User: The target is UPF0248 protein A7316_03630, from unclassified Candidatus Altiarchaeales.

Target sequence: MGKIDFEKEVMEKDALNRIMWDPKLNPDDFEICYADRSELKRVNFSDIRVDGDFMVMGDKIIPVHRIRKIIRKGRVVWDKRRV

Starting nanobody, numbered sequentially: QVQLVESGGGSVQAGGSLRLSCAASGNTSSIDVMGWFRQAPGKEREGVAALITISGNTYYADSVKGRFTVSLDNAKNTVYLQMNSLKPEDTALYYCAAIKKGTGPISPHPKYWDYWGQGTQVTVSA

Computed backbone of the complex, before any changes:
Amino acid sequence: MGKIDFEKEVMEKDALNRIMWDPKLNPDDFEICYADRSELKRVNFSDIRVDGDFMVMGDKIIPVHRIRKIIRKGRVVWDKRRV
Amino acid sequence: QVQLVESGGGSVQAGGSLRLSCAASGNTSSIDVMGWFRQAPGKEREGVAALITISGNTYYADSVKGRFTVSLDNAKNTVYLQMNSLKPEDTALYYCAAIKKGTGPISPHPKYWDYWGQGTQVTVSA
């Protein structure tokens, strides 16, 4: 399974949907780094609910365009700043 | 607290269509996601489709995308799976499943799903 390629041509939503619904991927392996006001925050993918253009985390709803990096098993696999 | 009852399974020739139904009862206001899994003989249970009840957003396994459609009738608390262009490899026991309100992923892995139906058989002959 050496097919994890989340290059910059994959939009935030597309990367999240792949993590969510690709049976070869384990949601527990992923972390999401996102901007929250002036802070950069980090959450385990298994603790969020992705719904279209939004991530739901308890009482918070964060637009997916706020995502800056996606990390798999400690390695950055998607980075918004790669353009 | 939530019961899921599937119906609509049966036998069909390849290229045919079937529509599965899953009626939810009990504490249905606690359900965020409804979906479908299937299990063929000798295989692991796999995710087929999911629908988020409040937004209507849907997700599909690659093997069924373009052929299957999941939809919801909120008034009846019933989710449907319209299966078109059926193939012999679609033969399986089809399960309705649901995820309760909360955070956590929508996933094709069964461990993330809270409620399960008994299953309805779909058989597709060549």

Model: Every structure and every change in binding described here is computed rather than measured.

User: What does P108E/Y112R do to the nanobody?

Model: Predicted binding is much weaker. In CDR3, P108 rests against the target's W21 and P23, while Y112 lies on P27 and hydrogen-bonds to D28. Charged side chains may suit these largely nonpolar surfaces poorly, but the mutant cannot be placed reliably.

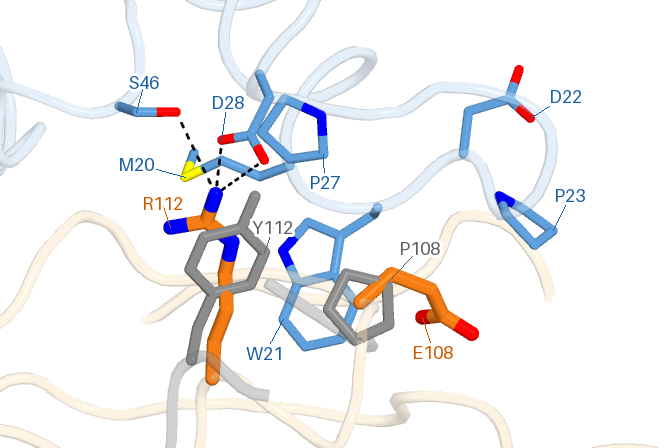
P108E/Y112R near the target's W21, P23, P27 and D28, with old side chains gray, new ones orange and target residues blue. Throughout, dashed lines are the polar contacts of just the one model drawn; a bond that most other predictions lack is treated as absent in the text.

User: What about Y59R, in CDR2?

Model: It weakens predicted binding. Tyrosine covers the target's M20 and W21, whereas arginine keeps only W21. The ring probably fits this hydrophobic patch better, and a new backbone hydrogen bond from binder T103 to target R49 does not compensate.

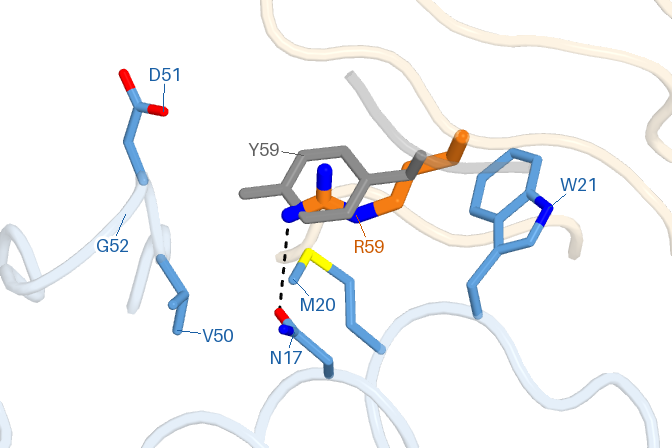
Y59R beside the target's M20 and W21.

User: And V33G/G102S?

Model: Predicted binding becomes far weaker. V33 in CDR1 and G102 in CDR3 only graze the target's R49, so contacts don't explain it, and the mutant's placement is uncertain. Adding or removing a glycine could alter loop shape.

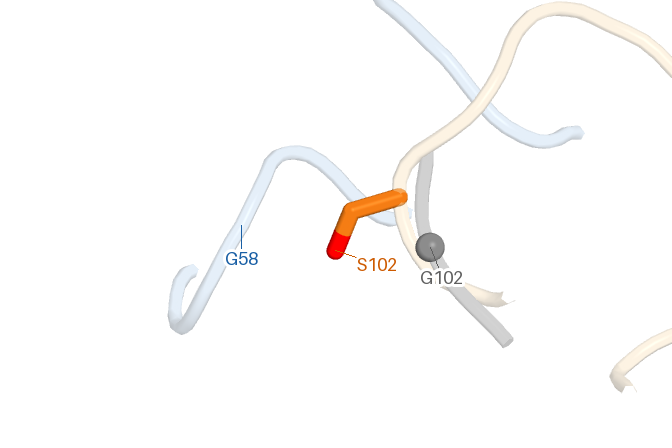
G102S with the target's G58.

User: How does N57F/Y112I fare?

Model: Binding is predicted to be much weaker, with no dependable model of the complex. Neither new side chain can make its predecessor's hydrogen bond, from N57 in CDR2 to target D51 or from Y112 to target D28. Their separate effects are unknown.

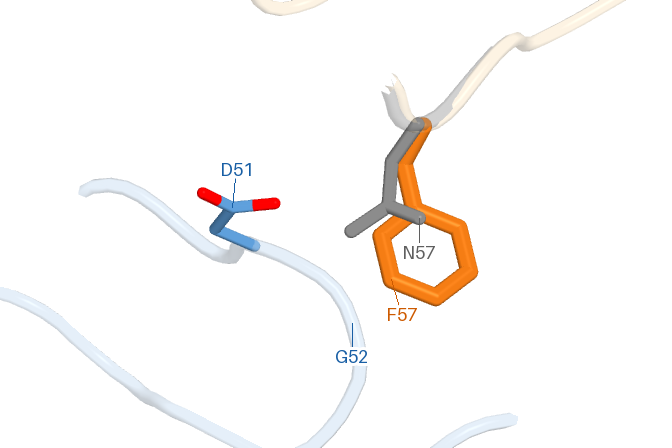
N57F near the target's D51 and G52, with the mutant laid onto the earlier design's pose.

User: What happens with I106L/Y112F?

Model: Predicted binding is about the same, so the starting design remains the template. In CDR3, L106 keeps the target's M20 and W21 but lets go of R49. F112 stays on P27 without the hydrogen bond to D28, suggesting that the ring matters more than its hydroxyl.

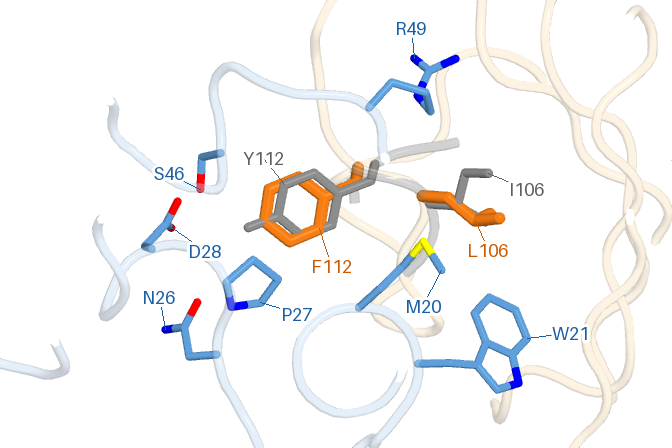
I106L/Y112F among the target's M20, W21, P27, D28 and R49.

User: What of T103W/P108Y?

Model: The prediction is weaker binding. T103, in CDR3, hydrogen-bonds to the target's D47 backbone and touches M57; tryptophan lies against V56 and G58 instead. Y108 keeps W21 and gains a backbone hydrogen bond with M20, but leaves P23. Binder H109 loses target P23 and L25, and binder Y60 its bond to W21, so the large rings may displace their neighbours.

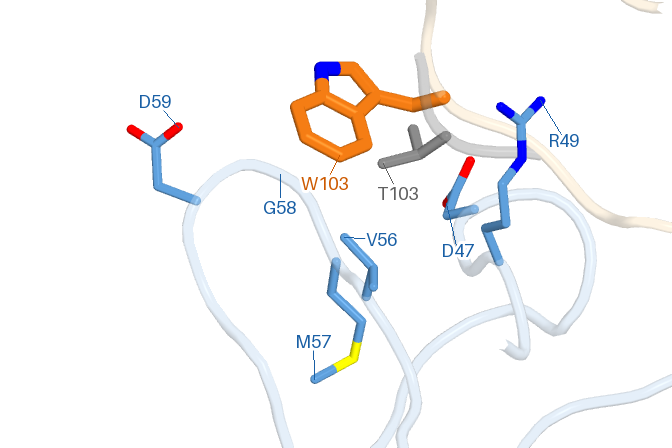
T103W near the target's D47, V56, M57 and G58.

User: And T103K/S107G?

Model: This pair gives weaker predicted binding. K103 trades the target's D47 and M57 for a backbone hydrogen bond to R49. Position 107 has little contact either way, but glycine may loosen CDR3: binder I106 comes off target W21 and P108 off P23. Binder Y60 also loses W21, though H109 gains P27.

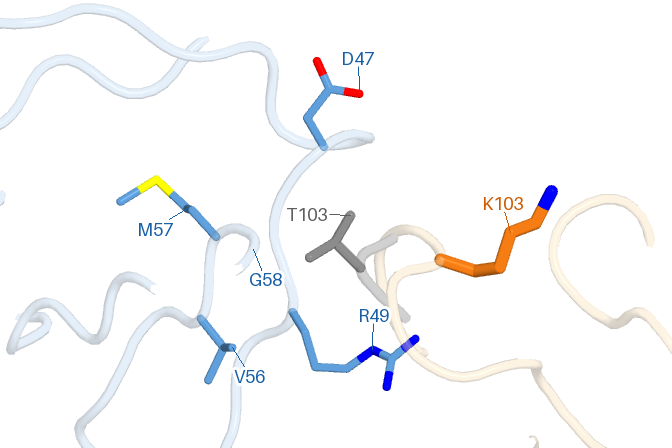
T103K near the target's D47, R49 and M57.

User: What does G102E/T103W give?

Model: Predicted binding is weaker. Glutamate could pair with the target's R49, but only brushes it, as glycine does. W103 gives up the hydrogen bond to target D47 and the contact with M57 to lean on G58, apparently a poor exchange.

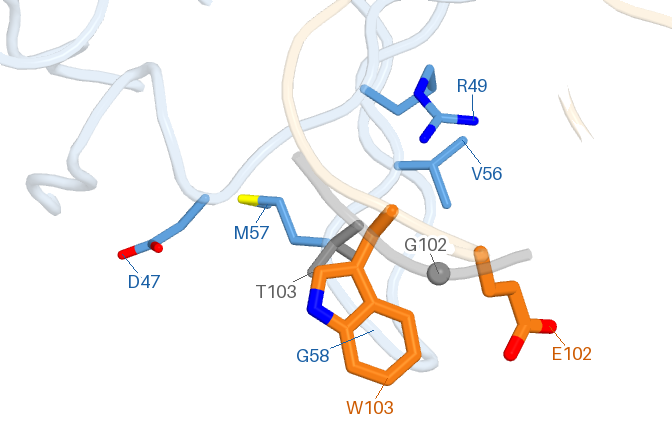
G102E/T103W near the target's D47, R49, M57 and G58.

User: What about I52V?

Model: Predicted binding is stronger, and this becomes the template. Both side chains sit against the target's D51 from CDR2, so the contact changes lie elsewhere. Binder K100 and T103 gain backbone hydrogen bonds to target R49, and T103 meets I48. The substitution may let CDR3 settle more closely.

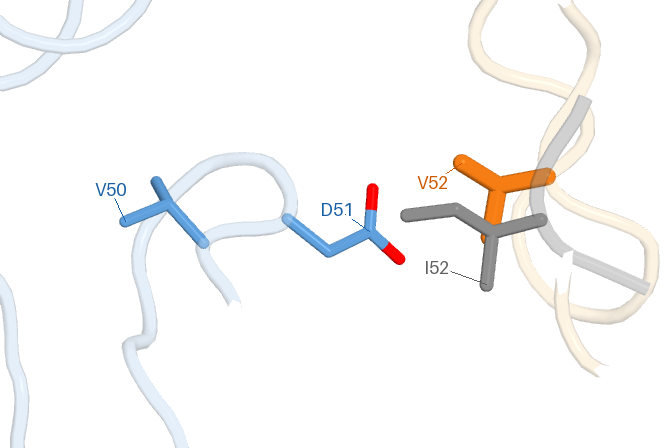
I52V beside the target's V50 and D51.

User: What does V52K/P108I do?

Model: It strengthens predicted binding and is carried forward. I108 keeps the target's W21 and P23 and adds a backbone-to-backbone hydrogen bond with M20; unlike proline, it has an amide hydrogen to donate. K52 only skims target V50 and D51, while binder S55 and N57 lose their bonds to D51 and Y59 leaves M20. Position 108 is a plausible source of the gain, but is not isolated.

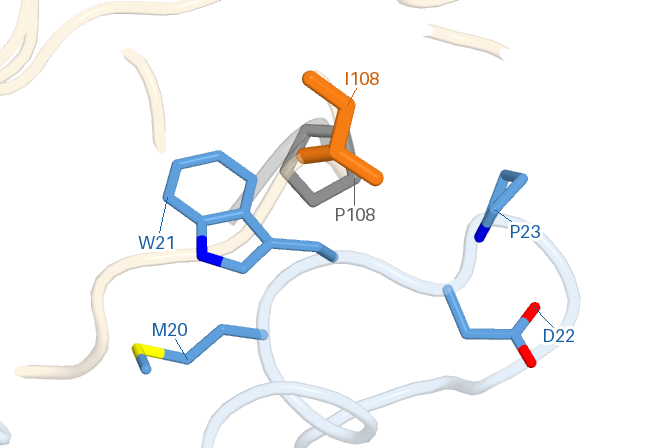
P108I beside the target's M20, W21 and P23.

User: How about G104V/I108L?

Model: Much weaker binding is predicted. L108 keeps isoleucine's contacts, but V104 swaps glycine's backbone hydrogen bond to target R49 for contact with D47 and I48. Binder K100 also loses R49 and I106 loses M20, despite new contacts from binder A61 and H109. This stretch of CDR3 may have no room for valine.

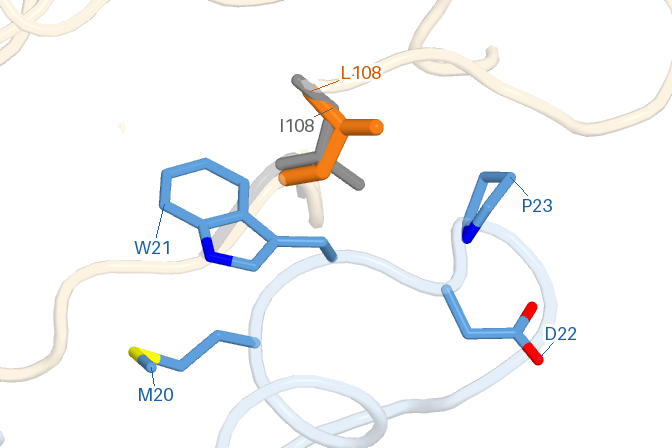
I108L near the target's M20, W21, D22 and P23.

User: And V33Q/T103W?

Model: Predicted binding is far weaker. In the template, V33 just reaches the target's W21 and T103 bonds through its backbone to R49. Both replacements are larger and might crowd the loops, but the modelled complex is too uncertain to tell.

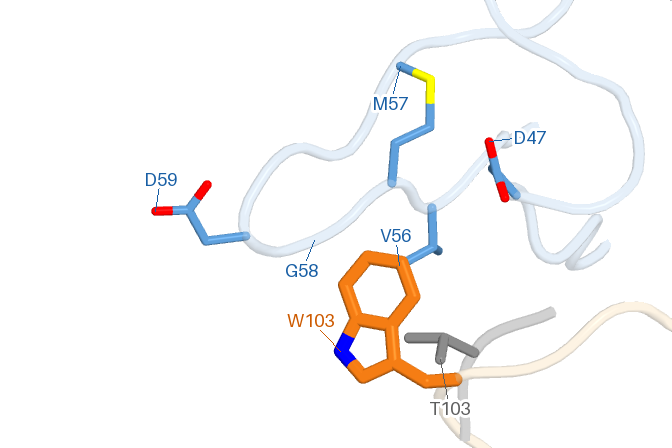
T103W with the target's D47, V56, M57 and G58.

User: What comes of D32G/Y59N?

Model: The mutant has much weaker predicted binding. D32, in CDR1, forms a salt bridge with the target's R49, whereas glycine makes no lasting contact. N59 still meets target W21, with a smaller side chain, and binder S107 replaces I106 against M20. The lost charge pair is a likely contributor.

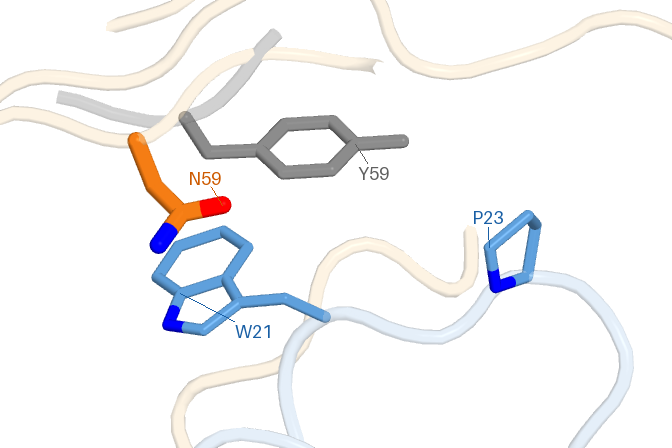
Y59N near the target's W21 and P23.

User: What about S107V/I108L?

Model: Predicted binding comes out weaker. Valine reaches the target's M20, P27 and F45, where serine makes only glancing contacts. However, L108 loses target P23 and binder P105 loses F45, so the added hydrophobic contact may come at its neighbours' expense.

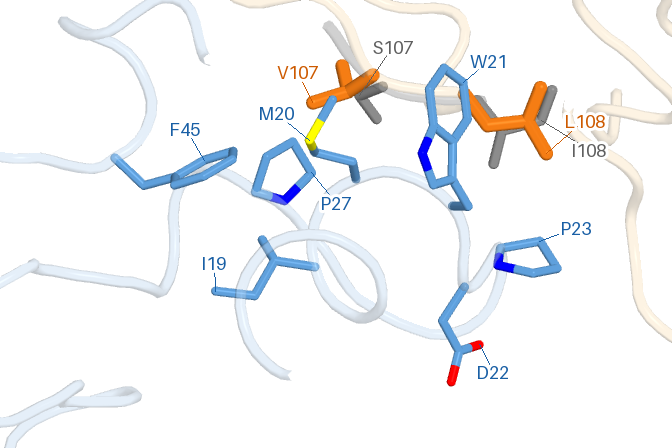
S107V/I108L among the target's M20, P23, P27 and F45.

User: How does D32H/I106Q turn out?

Model: It makes predicted binding far weaker. H32 touches the target's R49 but lacks the negative charge for a salt bridge. Q106 keeps M20 and R49 and hydrogen-bonds to the V50 backbone, yet leaves W21. That bond apparently cannot replace the charge pair and hydrophobic contact.

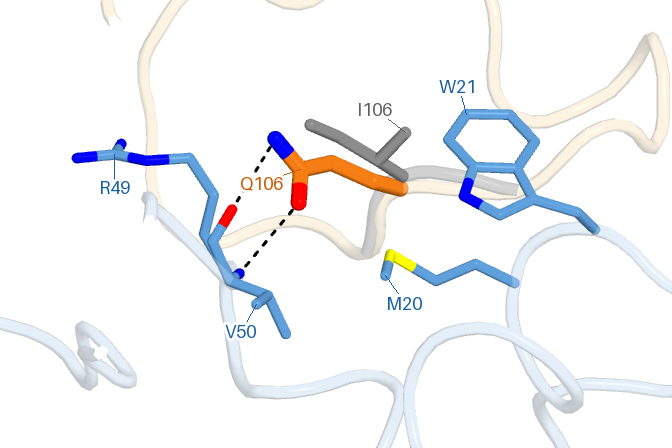
I106Q among the target's M20, W21, R49 and V50.

User: And K101E/G102Q?

Model: Binding is predicted to be much weaker. At CDR3 position 101, glutamate is as marginal to the target's R49 as lysine is. Q102 loses the backbone hydrogen bond that G102 makes to R49 in this template, perhaps because it needs glycine's flexibility. Binder S107 gains target M20.

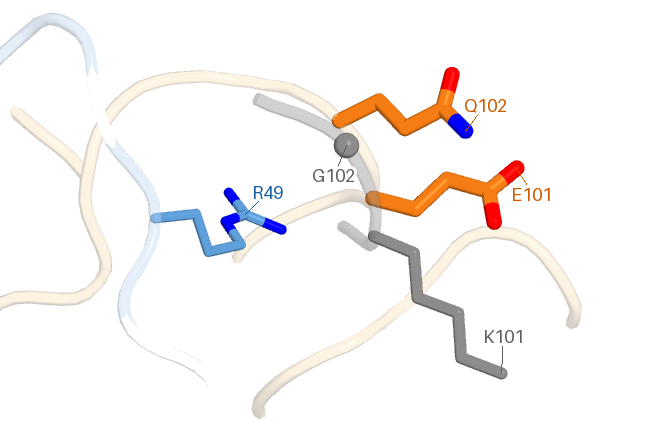
K101E/G102Q beside the target's R49.

User: What does T103I/I108L do?

Model: Predicted binding is far weaker. I103 loses the backbone hydrogen bond to the target's R49, and L108 keeps M20 and W21 but slips off P23. Binder S107 takes over M20 from I106. Together these suggest a shifted CDR3.

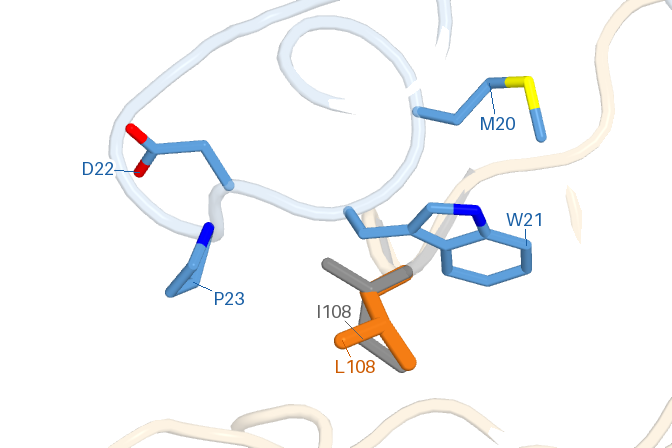
I108L beside the target's M20, W21 and P23.

User: What about I99Q?

Model: The result is weaker predicted binding. Both residues, early in CDR3, scarcely reach the target's R49, so contacts offer no explanation. Isoleucine may help support the loop.

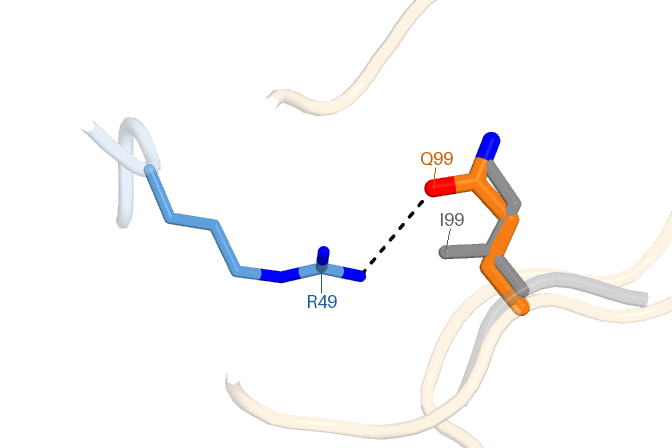
I99Q with the target's R49.

User: And T103N/I108V?

Model: Predicted binding is stronger, making this the template. N103 keeps the backbone hydrogen bond to the target's R49, and V108 keeps the bond with M20 and the contacts with W21 and P23. Elsewhere, binder K52 gains a salt bridge with target D51, and binder W113 settles against W21. The pair may seat the loops better, though neither mutation can be credited alone.

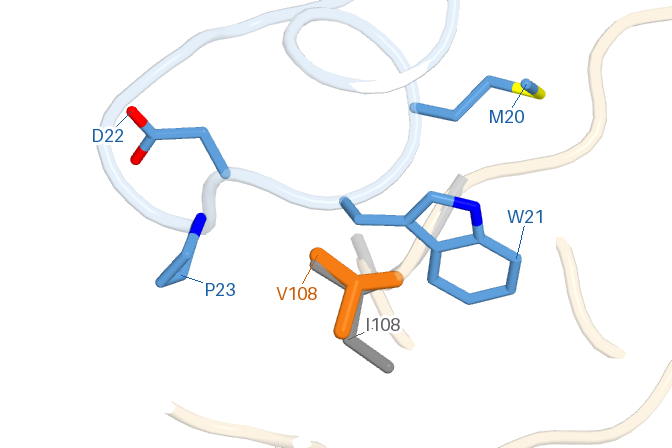
I108V beside the target's M20, W21 and P23.

User: Which design is best overall?

Model: That last template, which differs from the start by I52K/T103N/P108V. Its predicted binding is far stronger than the starting design's, and its interface is modelled with confidence.

Final sequence: QVQLVESGGGSVQAGGSLRLSCAASGNTSSIDVMGWFRQAPGKEREGVAALKTISGNTYYADSVKGRFTVSLDNAKNTVYLQMNSLKPEDTALYYCAAIKKGNGPISVHPKYWDYWGQGTQVTVSA

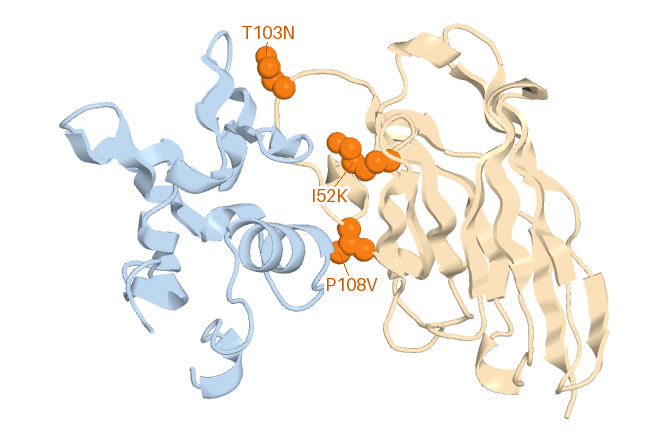
The whole final complex, with the target pale blue, the binder pale orange and the side chains that differ from the start as orange spheres.

User: What does this target want from a binder?

Model: The predictions favor hydrophobic cover on the target's M20, W21 and P23, supplied by binder A50, Y59, I106, V108 and W113. Position 59 prefers tyrosine to arginine, and 106 appears to accept isoleucine or leucine. At 108, valine and isoleucine, both branched next to the backbone and able to hydrogen-bond with M20, appear in improved designs.

Around the target's R49, they favor an acidic residue at binder 32 and backbone hydrogen bonds from 100, 102, 103 and 104, with glycine at 102 and 104 and a small polar residue at 103. Binder K52 and K111 supply positive charges for target D51 and D28. An aromatic ring at binder 112 covers target P27, with H109 alongside and P105 against F45 and S46.

The changes to avoid are removing the charge at 32, replacing those glycines, putting tryptophan, lysine or isoleucine at 103, leucine, tyrosine or glutamate at 108, glutamine at 99 or 106, and losing the ring at 112. Most of these mutations come in pairs, so their individual effects on predicted binding remain inferences.